Interviewer: The target is an IrrE N-terminal-like domain-containing protein from Lactobacillaceae, and the binder is a nanobody, numbered sequentially along its chain.

Target: MWKYSDLLRNIYKKTGTHDPFKIAMYFDIPTYYVQISSPLAKAIYLYGQPIILLSDKLRDSSAKYYICGHELGHIFKHTGIACAYDSNMHFRSGMEREADLFSFELCNSFYCEENGEYASEIKQLNYSYGVPENFYFGESLT

Starting design: QVQLVESGGGLVQPGRSLRLSCAASGYTIDNSFMAWYRQAPGKQRELVASITPFDVANYADSVKGRFTISRDNGKNTVYLQMNSLKPEDTAVYYCNVKAGRYWGQGTQVTVSS

This is the structural model for those sequences.
Amino acid sequence: MWKYSDLLRNIYKKTGTHDPFKIAMYFDIPTYYVQISSPLAKAIYLYGQPIILLSDKLRDSSAKYYICGHELGHIFKHTGIACAYDSNMHFRSGMEREADLFSFELCNSFYCEENGEYASEIKQLNYSYGVPENFYFGESLT
Amino acid sequence: QVQLVESGGGLVQPGRSLRLSCAASGYTIDNSFMAWYRQAPGKQRELVASITPFDVANYADSVKGRFTISRDNGKNTVYLQMNSLKPEDTAVYYCNVKAGRYWGQGTQVTVSS
């Protein structure tokens, strides 16, 4: 069972796709490649409007899909509160896991969109969208 | 062409409630990140509440549990339900869209005993 099936379905109804970059464009979320070494991406907010910053290192990497999806997870699930959660290790860890799982499910949905079927192994998602081969599914307890 | 019009402010006693509305025209809000800000005399404008296109809301700590942001896409309107009002909630309240590009004229909320 997927944790974010309802959100992903609603995204698809509005946008027609699970491509993270087309989703960002549809919701008027600017994405920029910048010269940052760490983190590889972050979401920032200007007057409540999210903006995704991606490391230049991602420009020619399939990992840009997974990492952009991770930031979308924060944006759609954790709107504007990432800074407030930095002071709480427990909440920050849970929010990162939620964004990771959202991005995994988004990438698998996008894989199905592009290939006509869901990935049968994580290696397929790694090749296509940079999902880590050691992805931790855990209980998604937060 | 884009207009945001806030309404629903007024003078109320502490502990009472008000519902603010932000009606948009020339802009469709159903795919927008919307926010309410407030500005008290002599202070900087501060974020009060924000809402995503999927209705996930965030609130300033000072208003959590008392205020609720919502939207009605059919009426192209965003709301701020303000319960248990306190004198420190006194401010001009503004709604905002497109990263501060469009602001309403504001509506005054005054909470005094």
């Amino acid at each position: 069972m997927w944790k974010y099936s309802d959100l992903l379905r609603n995204i698809y109804k509005k946008t027609g796709t699970h491509d993270p970059f087309k989703i960002a464009m549809y919701f008027d979320i600017p994405t920029y490649y910048v010269q940052i070494s760490s983190p590889l991406a972050k979401a920032i907010y200007l007057y409540g409007q999210p903006i995704i910053l991606l490391s230049d290192k991602l420009r020619d990497s399939s990992a840009k899909y997974y990492i952009c999806g991770h930031e979308l997870g924060h944006i759609f699930k954790h709107t504007g509160i990432a800074c407030a959660y930095d002071s709480n290790m427990h909440f920050r860890s849970g929010m990162e896991r939620e964004a990771d799982l959202f991005s995994f499910e988004l990438c698998n949905s996008f894989y199905c969109e592009e290939n006509g079927e869901y990935a049968s192994e994580i290696k397929q998602l790694n090749y296509s969208y940079g999902v880590p081969e050691n992805f931790y599914f855990g209980e998604s307890l937060t | 062409q884009v207009q945001l019009v806030e309404s629903g402010g007024g003078l109320v006693q502490p502990g009472r409630s008000l519902r603010l509305s932000c009606a948009a025209s020339g802009y469709t809000i159903d795919n927008s990140f919307m926010a309410w800000y407030r500005q008290a005399p002599g202070k900087q404008r501060e974020l009060v509440a924000s809402i995503t296109p999927f209705d996930v809301a965030n609130y300033a700590d000072s208003v959590k549990g008392r205020f609720t942001i919502s939207r009605d896409n059919g009426k192209n309107t965003v709301y701020l339900q303000m319960n248990s009002l306190k004198p420190e909630d006194t401010a001009v309240y503004y709604c905002n869209v497109k990263a501060g590009r469009y602001w309403g004229q504001g509506t005054q909320v005054t909470v005094s005993s």

How does this design sit on the target?

Designer: Every structure and binding effect here is computed, with nothing measured. In CDR1, the binder's F33 lies against target I29, P50, I75 and F76. Nearby, N31 hydrogen-bonds to target K14 and Y26, and the backbone of D30 also bonds to K14. In CDR2, P53 rests on target F27, F54 meets a largely hydrophobic helical surface, and N58 bonds to the backbone of target T79. In CDR3, K98 forms a salt bridge with target D28, while A99 touches target L46 and Q49. Framework residues Y37 and W103 both lean on target Y47.

Interviewer: Take that design as the template, meaning the best so far. What does F33L do, replacing the ring that lies against target I29, P50, I75 and F76?

Designer: It is predicted to be severely damaging, and the mutant has no reliable pose. Leucine is still hydrophobic, but it probably cannot span those side chains as a broad, flat ring does.

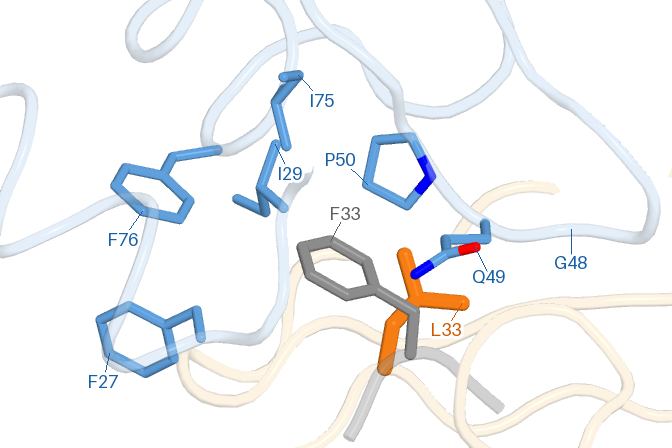
Close-up of F33L near target I29, P50, I75 and F76, with the old side chain gray, the new one orange and target residues blue. These views use one predicted model apiece and draw its polar contacts as dashes; some don't hold up in repeat predictions, and the text doesn't count them.

Interviewer: The binder's N31 bonds to target K14 and Y26 and packs against Y26 and F27. How about N31D?

Designer: That is predicted to be tolerated, with essentially no change, so the template stays. Aspartate keeps the Y26 bond and the packing, and forms a salt bridge with K14. Its shape is nearly that of asparagine, and the benefit of pairing charges may be offset by the cost of stripping water from them.

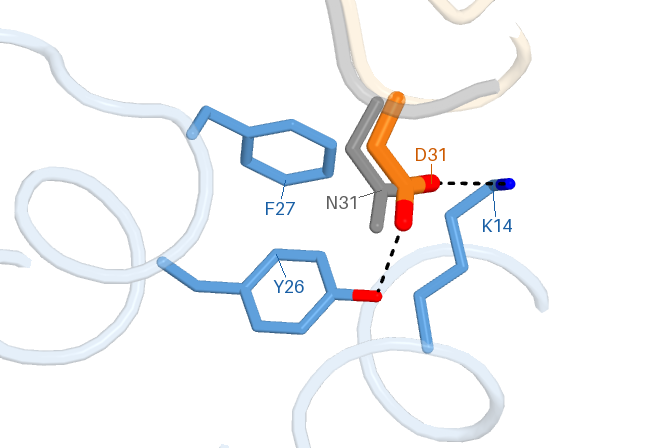
Close-up of N31D with target K14, Y26 and F27.

Interviewer: F54 in CDR2 contacts target L7, N10, I11, K14, F27 and F76. What happens with F54H?

Designer: There is a large predicted loss, and the model cannot place the binder with confidence. Histidine keeps a ring, but a smaller, more polar one, which likely suits the leucine, isoleucine and phenylalanines around it poorly.

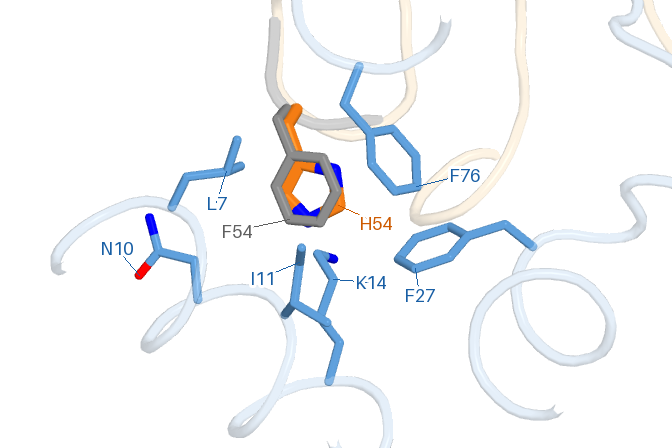
Close-up of F54H, laid onto the template's pose, with target L7, N10, I11, K14, F27 and F76.

Interviewer: The binder's T52 only grazes target I75, F76 and T79. And if it becomes valine, T52V?

Designer: The mutation is predicted to weaken binding, and the pose becomes uncertain. Valine is about the size of threonine but has a methyl in place of the hydroxyl, so polarity may matter here despite the light contact.

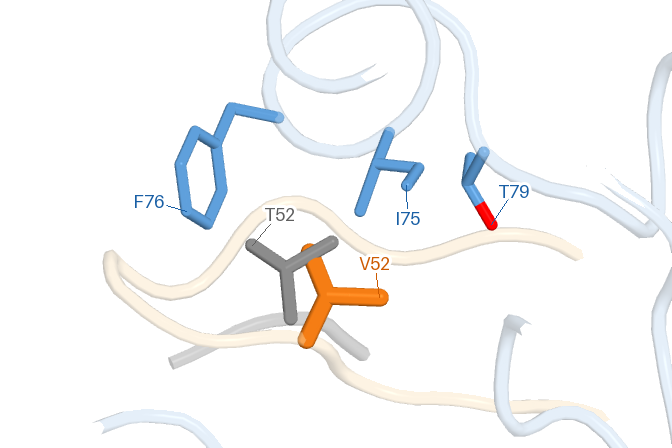
Close-up of T52V with target I75, F76 and T79.

Interviewer: Back at the binder's F54, between the target's L7 to K14 helix and its F27 and F76, what about F54I?

Designer: It is predicted to diminish binding, though less than histidine, again with no trustworthy pose. Staying nonpolar may limit the harm, but a short, branched side chain probably covers less of the surface than the phenyl ring.

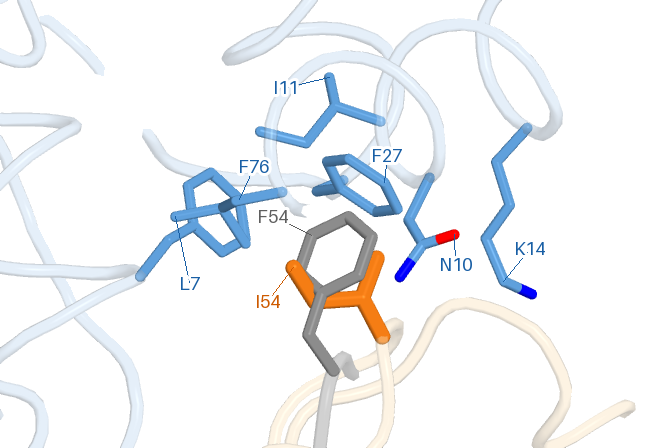
Close-up of F54I with target L7, N10, I11, K14, F27 and F76.

Interviewer: F33Y adds a hydroxyl to the binder ring that meets target I29, P50, I75 and F76. How does that fare?

Designer: It is predicted to be very damaging, and no dependable pose emerges. Aromatic character alone seems insufficient. The hydroxyl may crowd the site or be buried without a hydrogen-bond partner.

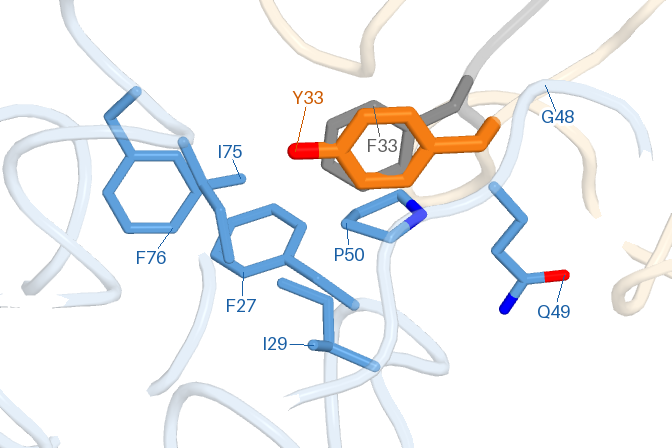
Close-up of F33Y with target F27, I29, P50, I75 and F76.

Interviewer: The binder's P53 rests on target F27. What is the prediction for P53Y?

Designer: A large predicted loss, with the binder's placement left in doubt. Proline restricts the backbone, and it may hold CDR2 in the shape that presents neighboring F54. Tyrosine would give up that restraint while adding considerable bulk.

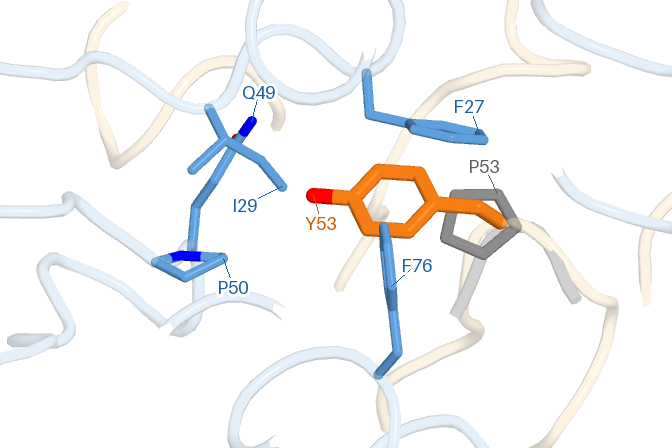
Close-up of P53Y with target F27, I29, Q49, P50 and F76.

Interviewer: S50, at the base of CDR2, makes only glancing contact with target T79. What does S50L do?

Designer: It is predicted to strengthen binding, and this mutant becomes the template. Leucine reaches target Y45 and G48 and packs properly against T79. It likely fills space that serine leaves open, burying nonpolar surface between the two proteins.

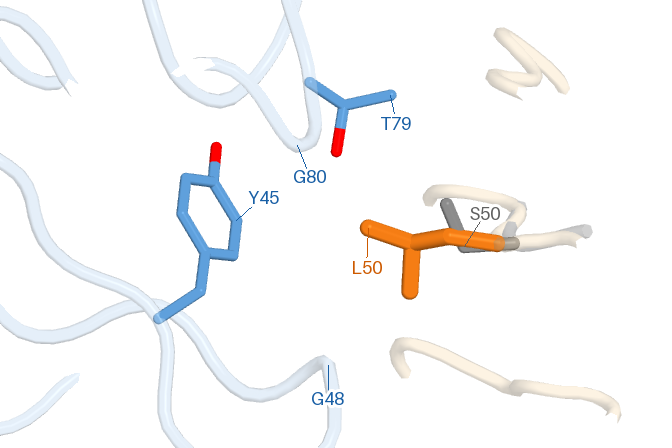
Close-up of S50L with target Y45, G48, T79 and G80.

Interviewer: With L50 in place, consider P53E, again at the proline that touches target F27.

Designer: This is predicted to diminish binding sharply, and the pose is unreliable. Glutamate would put a charge beside an aromatic ring. Since tyrosine also fares badly, the shared cause may be losing proline's compact, rigid shape.

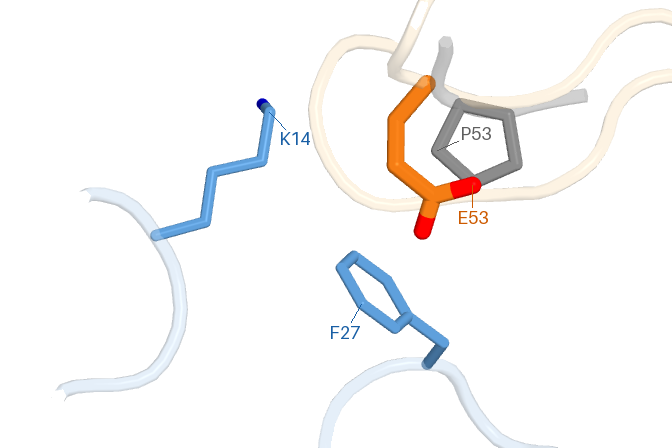
Close-up of P53E with target K14 and F27.

Interviewer: G100 in CDR3 just brushes target Y47. How does G100A compare with the template?

Designer: It gives a predicted loss. The new methyl packs against Y47, but the salt bridge between binder K98 and target D28 disappears. Glycine may allow a loop conformation that alanine disturbs, so a local contact could come at a price elsewhere.

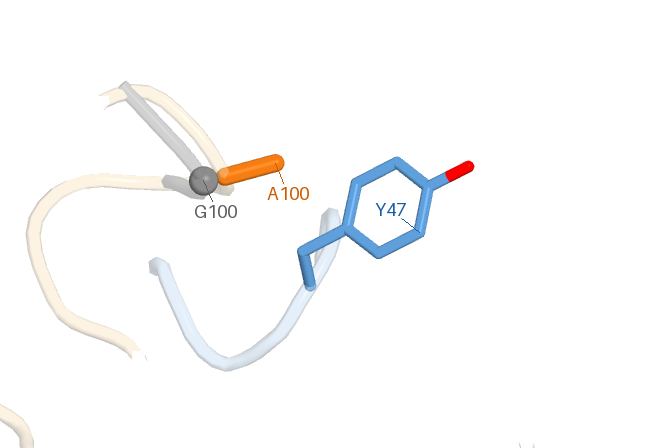
Close-up of G100A with target Y47.

Interviewer: What about N31E, at the binder asparagine that bonds to target K14 and Y26 and also touches F27?

Designer: It is predicted to weaken binding greatly. Glutamate still bonds to and packs against Y26, but loses both K14 and F27. Aspartate carries the same charge and is tolerated, so the extra length is the likely problem.

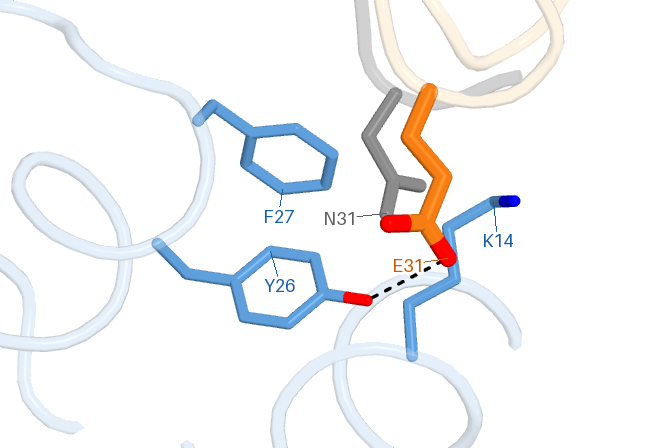
Close-up of N31E with target K14, Y26 and F27.

Interviewer: F33I puts a branched side chain where the binder's ring contacts target I29, P50, I75 and F76. What follows?

Designer: A heavy predicted loss, without a credible pose. Taken with leucine and tyrosine, this suggests that the site selects for phenylalanine's particular combination of size, flatness and a nonpolar tip.

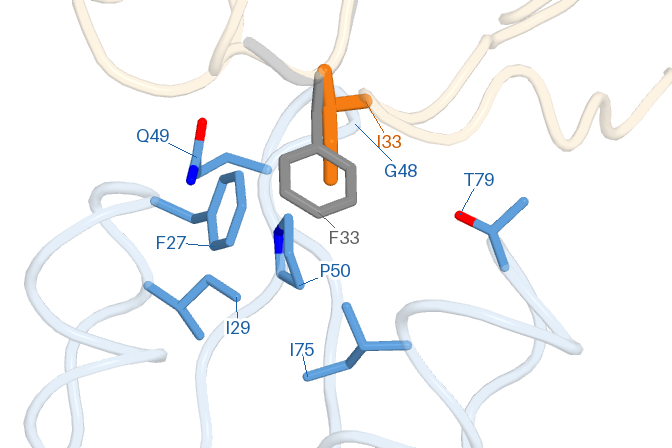
Close-up of F33I, laid onto the template's pose, with target F27, I29, P50, I75 and T79.

Interviewer: In the current template, the binder's A99 packs against target Q49. What is the effect of A99V?

Designer: The mutation is predicted to be highly damaging, and the model settles on no convincing pose. The contacts do not explain why. One possibility is that branching right next to the backbone crowds Q49 or strains CDR3.

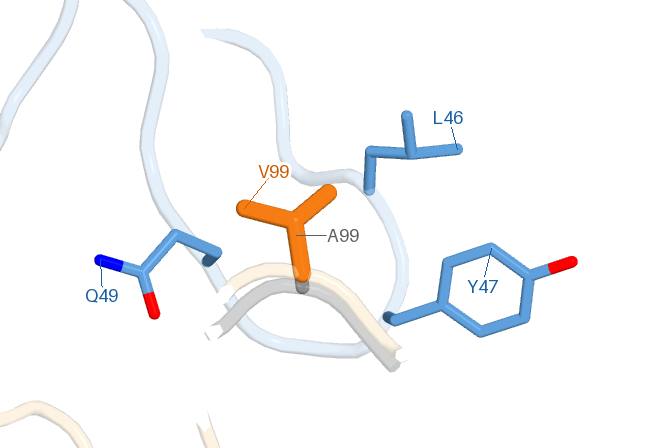
Close-up of A99V with target L46, Y47 and Q49.

Interviewer: And A99Y, replacing that same alanine beside target Q49?

Designer: It is predicted to boost binding, so it joins L50 in the template. The tyrosine packs against target P30, L46, Q49, P50 and I51 and hydrogen-bonds to the backbone of D28 and P50. Backbone hydrogen bonds also appear between target Q49 and binder F33, K98 and Y99. Size alone therefore cannot explain the valine result. Tyrosine branches farther out, and seems long enough to reach a site that suits both its ring and its hydroxyl.

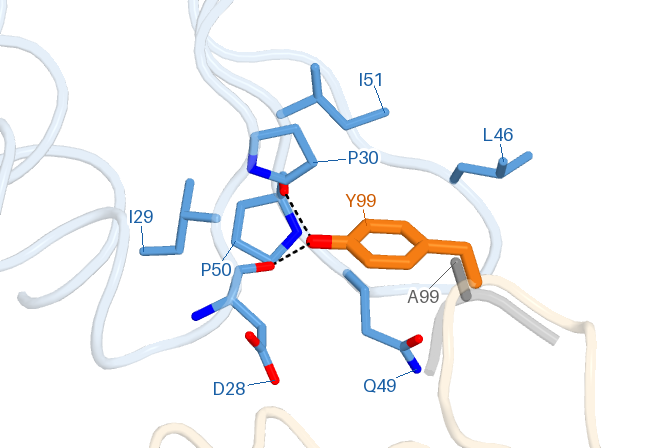
Close-up of A99Y with target D28, P30, L46, Q49, P50 and I51.

Interviewer: F54W enlarges the binder ring that sits on target L7, N10, I11, K14, F27 and F76. How does it do?

Designer: It is predicted to be damaging. Tryptophan keeps F27 and F76 and picks up I29 and I75, but leaves the helix carrying L7 through K14. Binder N31 also loses target K14 and F27, and binder F33 loses its backbone bond to Q49. The larger ring apparently cannot sit where phenylalanine does, and unsettles its neighbors.

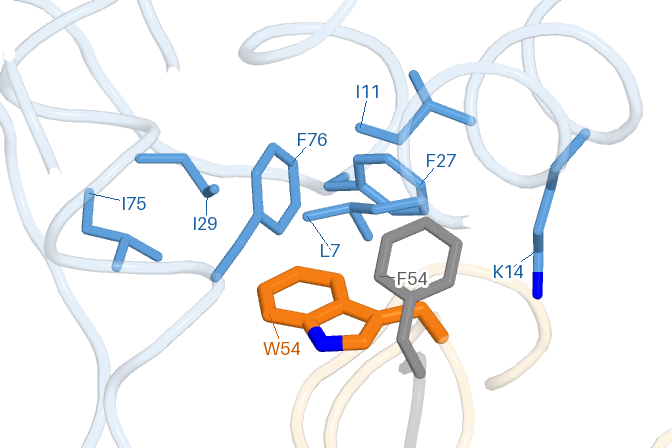
Close-up of F54W with target L7, I11, K14, F27, I29, I75 and F76.

Interviewer: The binder's T52 now packs against target T79. What does T52N do?

Designer: It brings a predicted gain and is carried forward. Asparagine keeps that packing and hydrogen-bonds to T79 and to the backbone of target F76. Binder F33 gains contact with T79 and binder L50 packs on target Y45, although K98 and Y99 lose their backbone bonds to target Q49. Together with the valine result, this suggests a polar site whose partners an amide reaches better than threonine's hydroxyl.

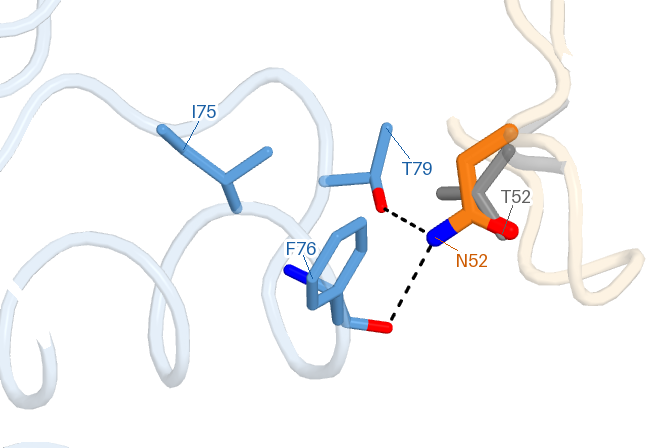
Close-up of T52N with target I75, F76 and T79.

Interviewer: Which design comes out best overall?

Designer: The one combining S50L, A99Y and T52N. It is predicted to bind far better than the starting design, and its interface is modelled with confidence.

Final design: QVQLVESGGGLVQPGRSLRLSCAASGYTIDNSFMAWYRQAPGKQRELVALINPFDVANYADSVKGRFTISRDNGKNTVYLQMNSLKPEDTAVYYCNVKYGRYWGQGTQVTVSS

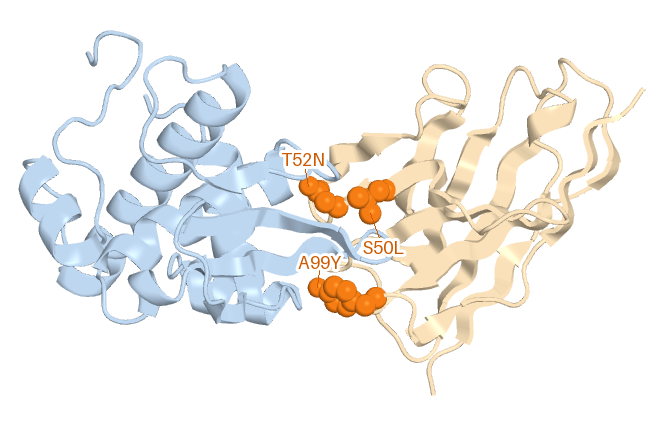
The whole final complex, with the target pale blue, the binder pale orange and the side chains that differ from the start shown as orange spheres.

Interviewer: So what does this target want from a binder?

Designer: The predictions favor phenylalanine at binder position 33, against target I29, P50, I75 and F76, and at 54, against the L7 to K14 helix, F27 and F76. Proline suits 53, and a short asparagine or aspartate suits 31, beside target K14 and Y26. Around that core, they favor leucine at 50 to reach target Y45, G48 and T79, asparagine at 52 to bond with F76 and T79, and tyrosine at 99 to combine packing with hydrogen bonds to the target backbone.

They argue against replacing either phenylalanine, even with a close relative, and against tyrosine or glutamate at 53, glutamate at 31, valine at 52 or 99, and alanine in place of G100. The predicted gains come from lightly engaged positions, where a side chain of the right shape and polarity can reach more of the target while leaving the core intact.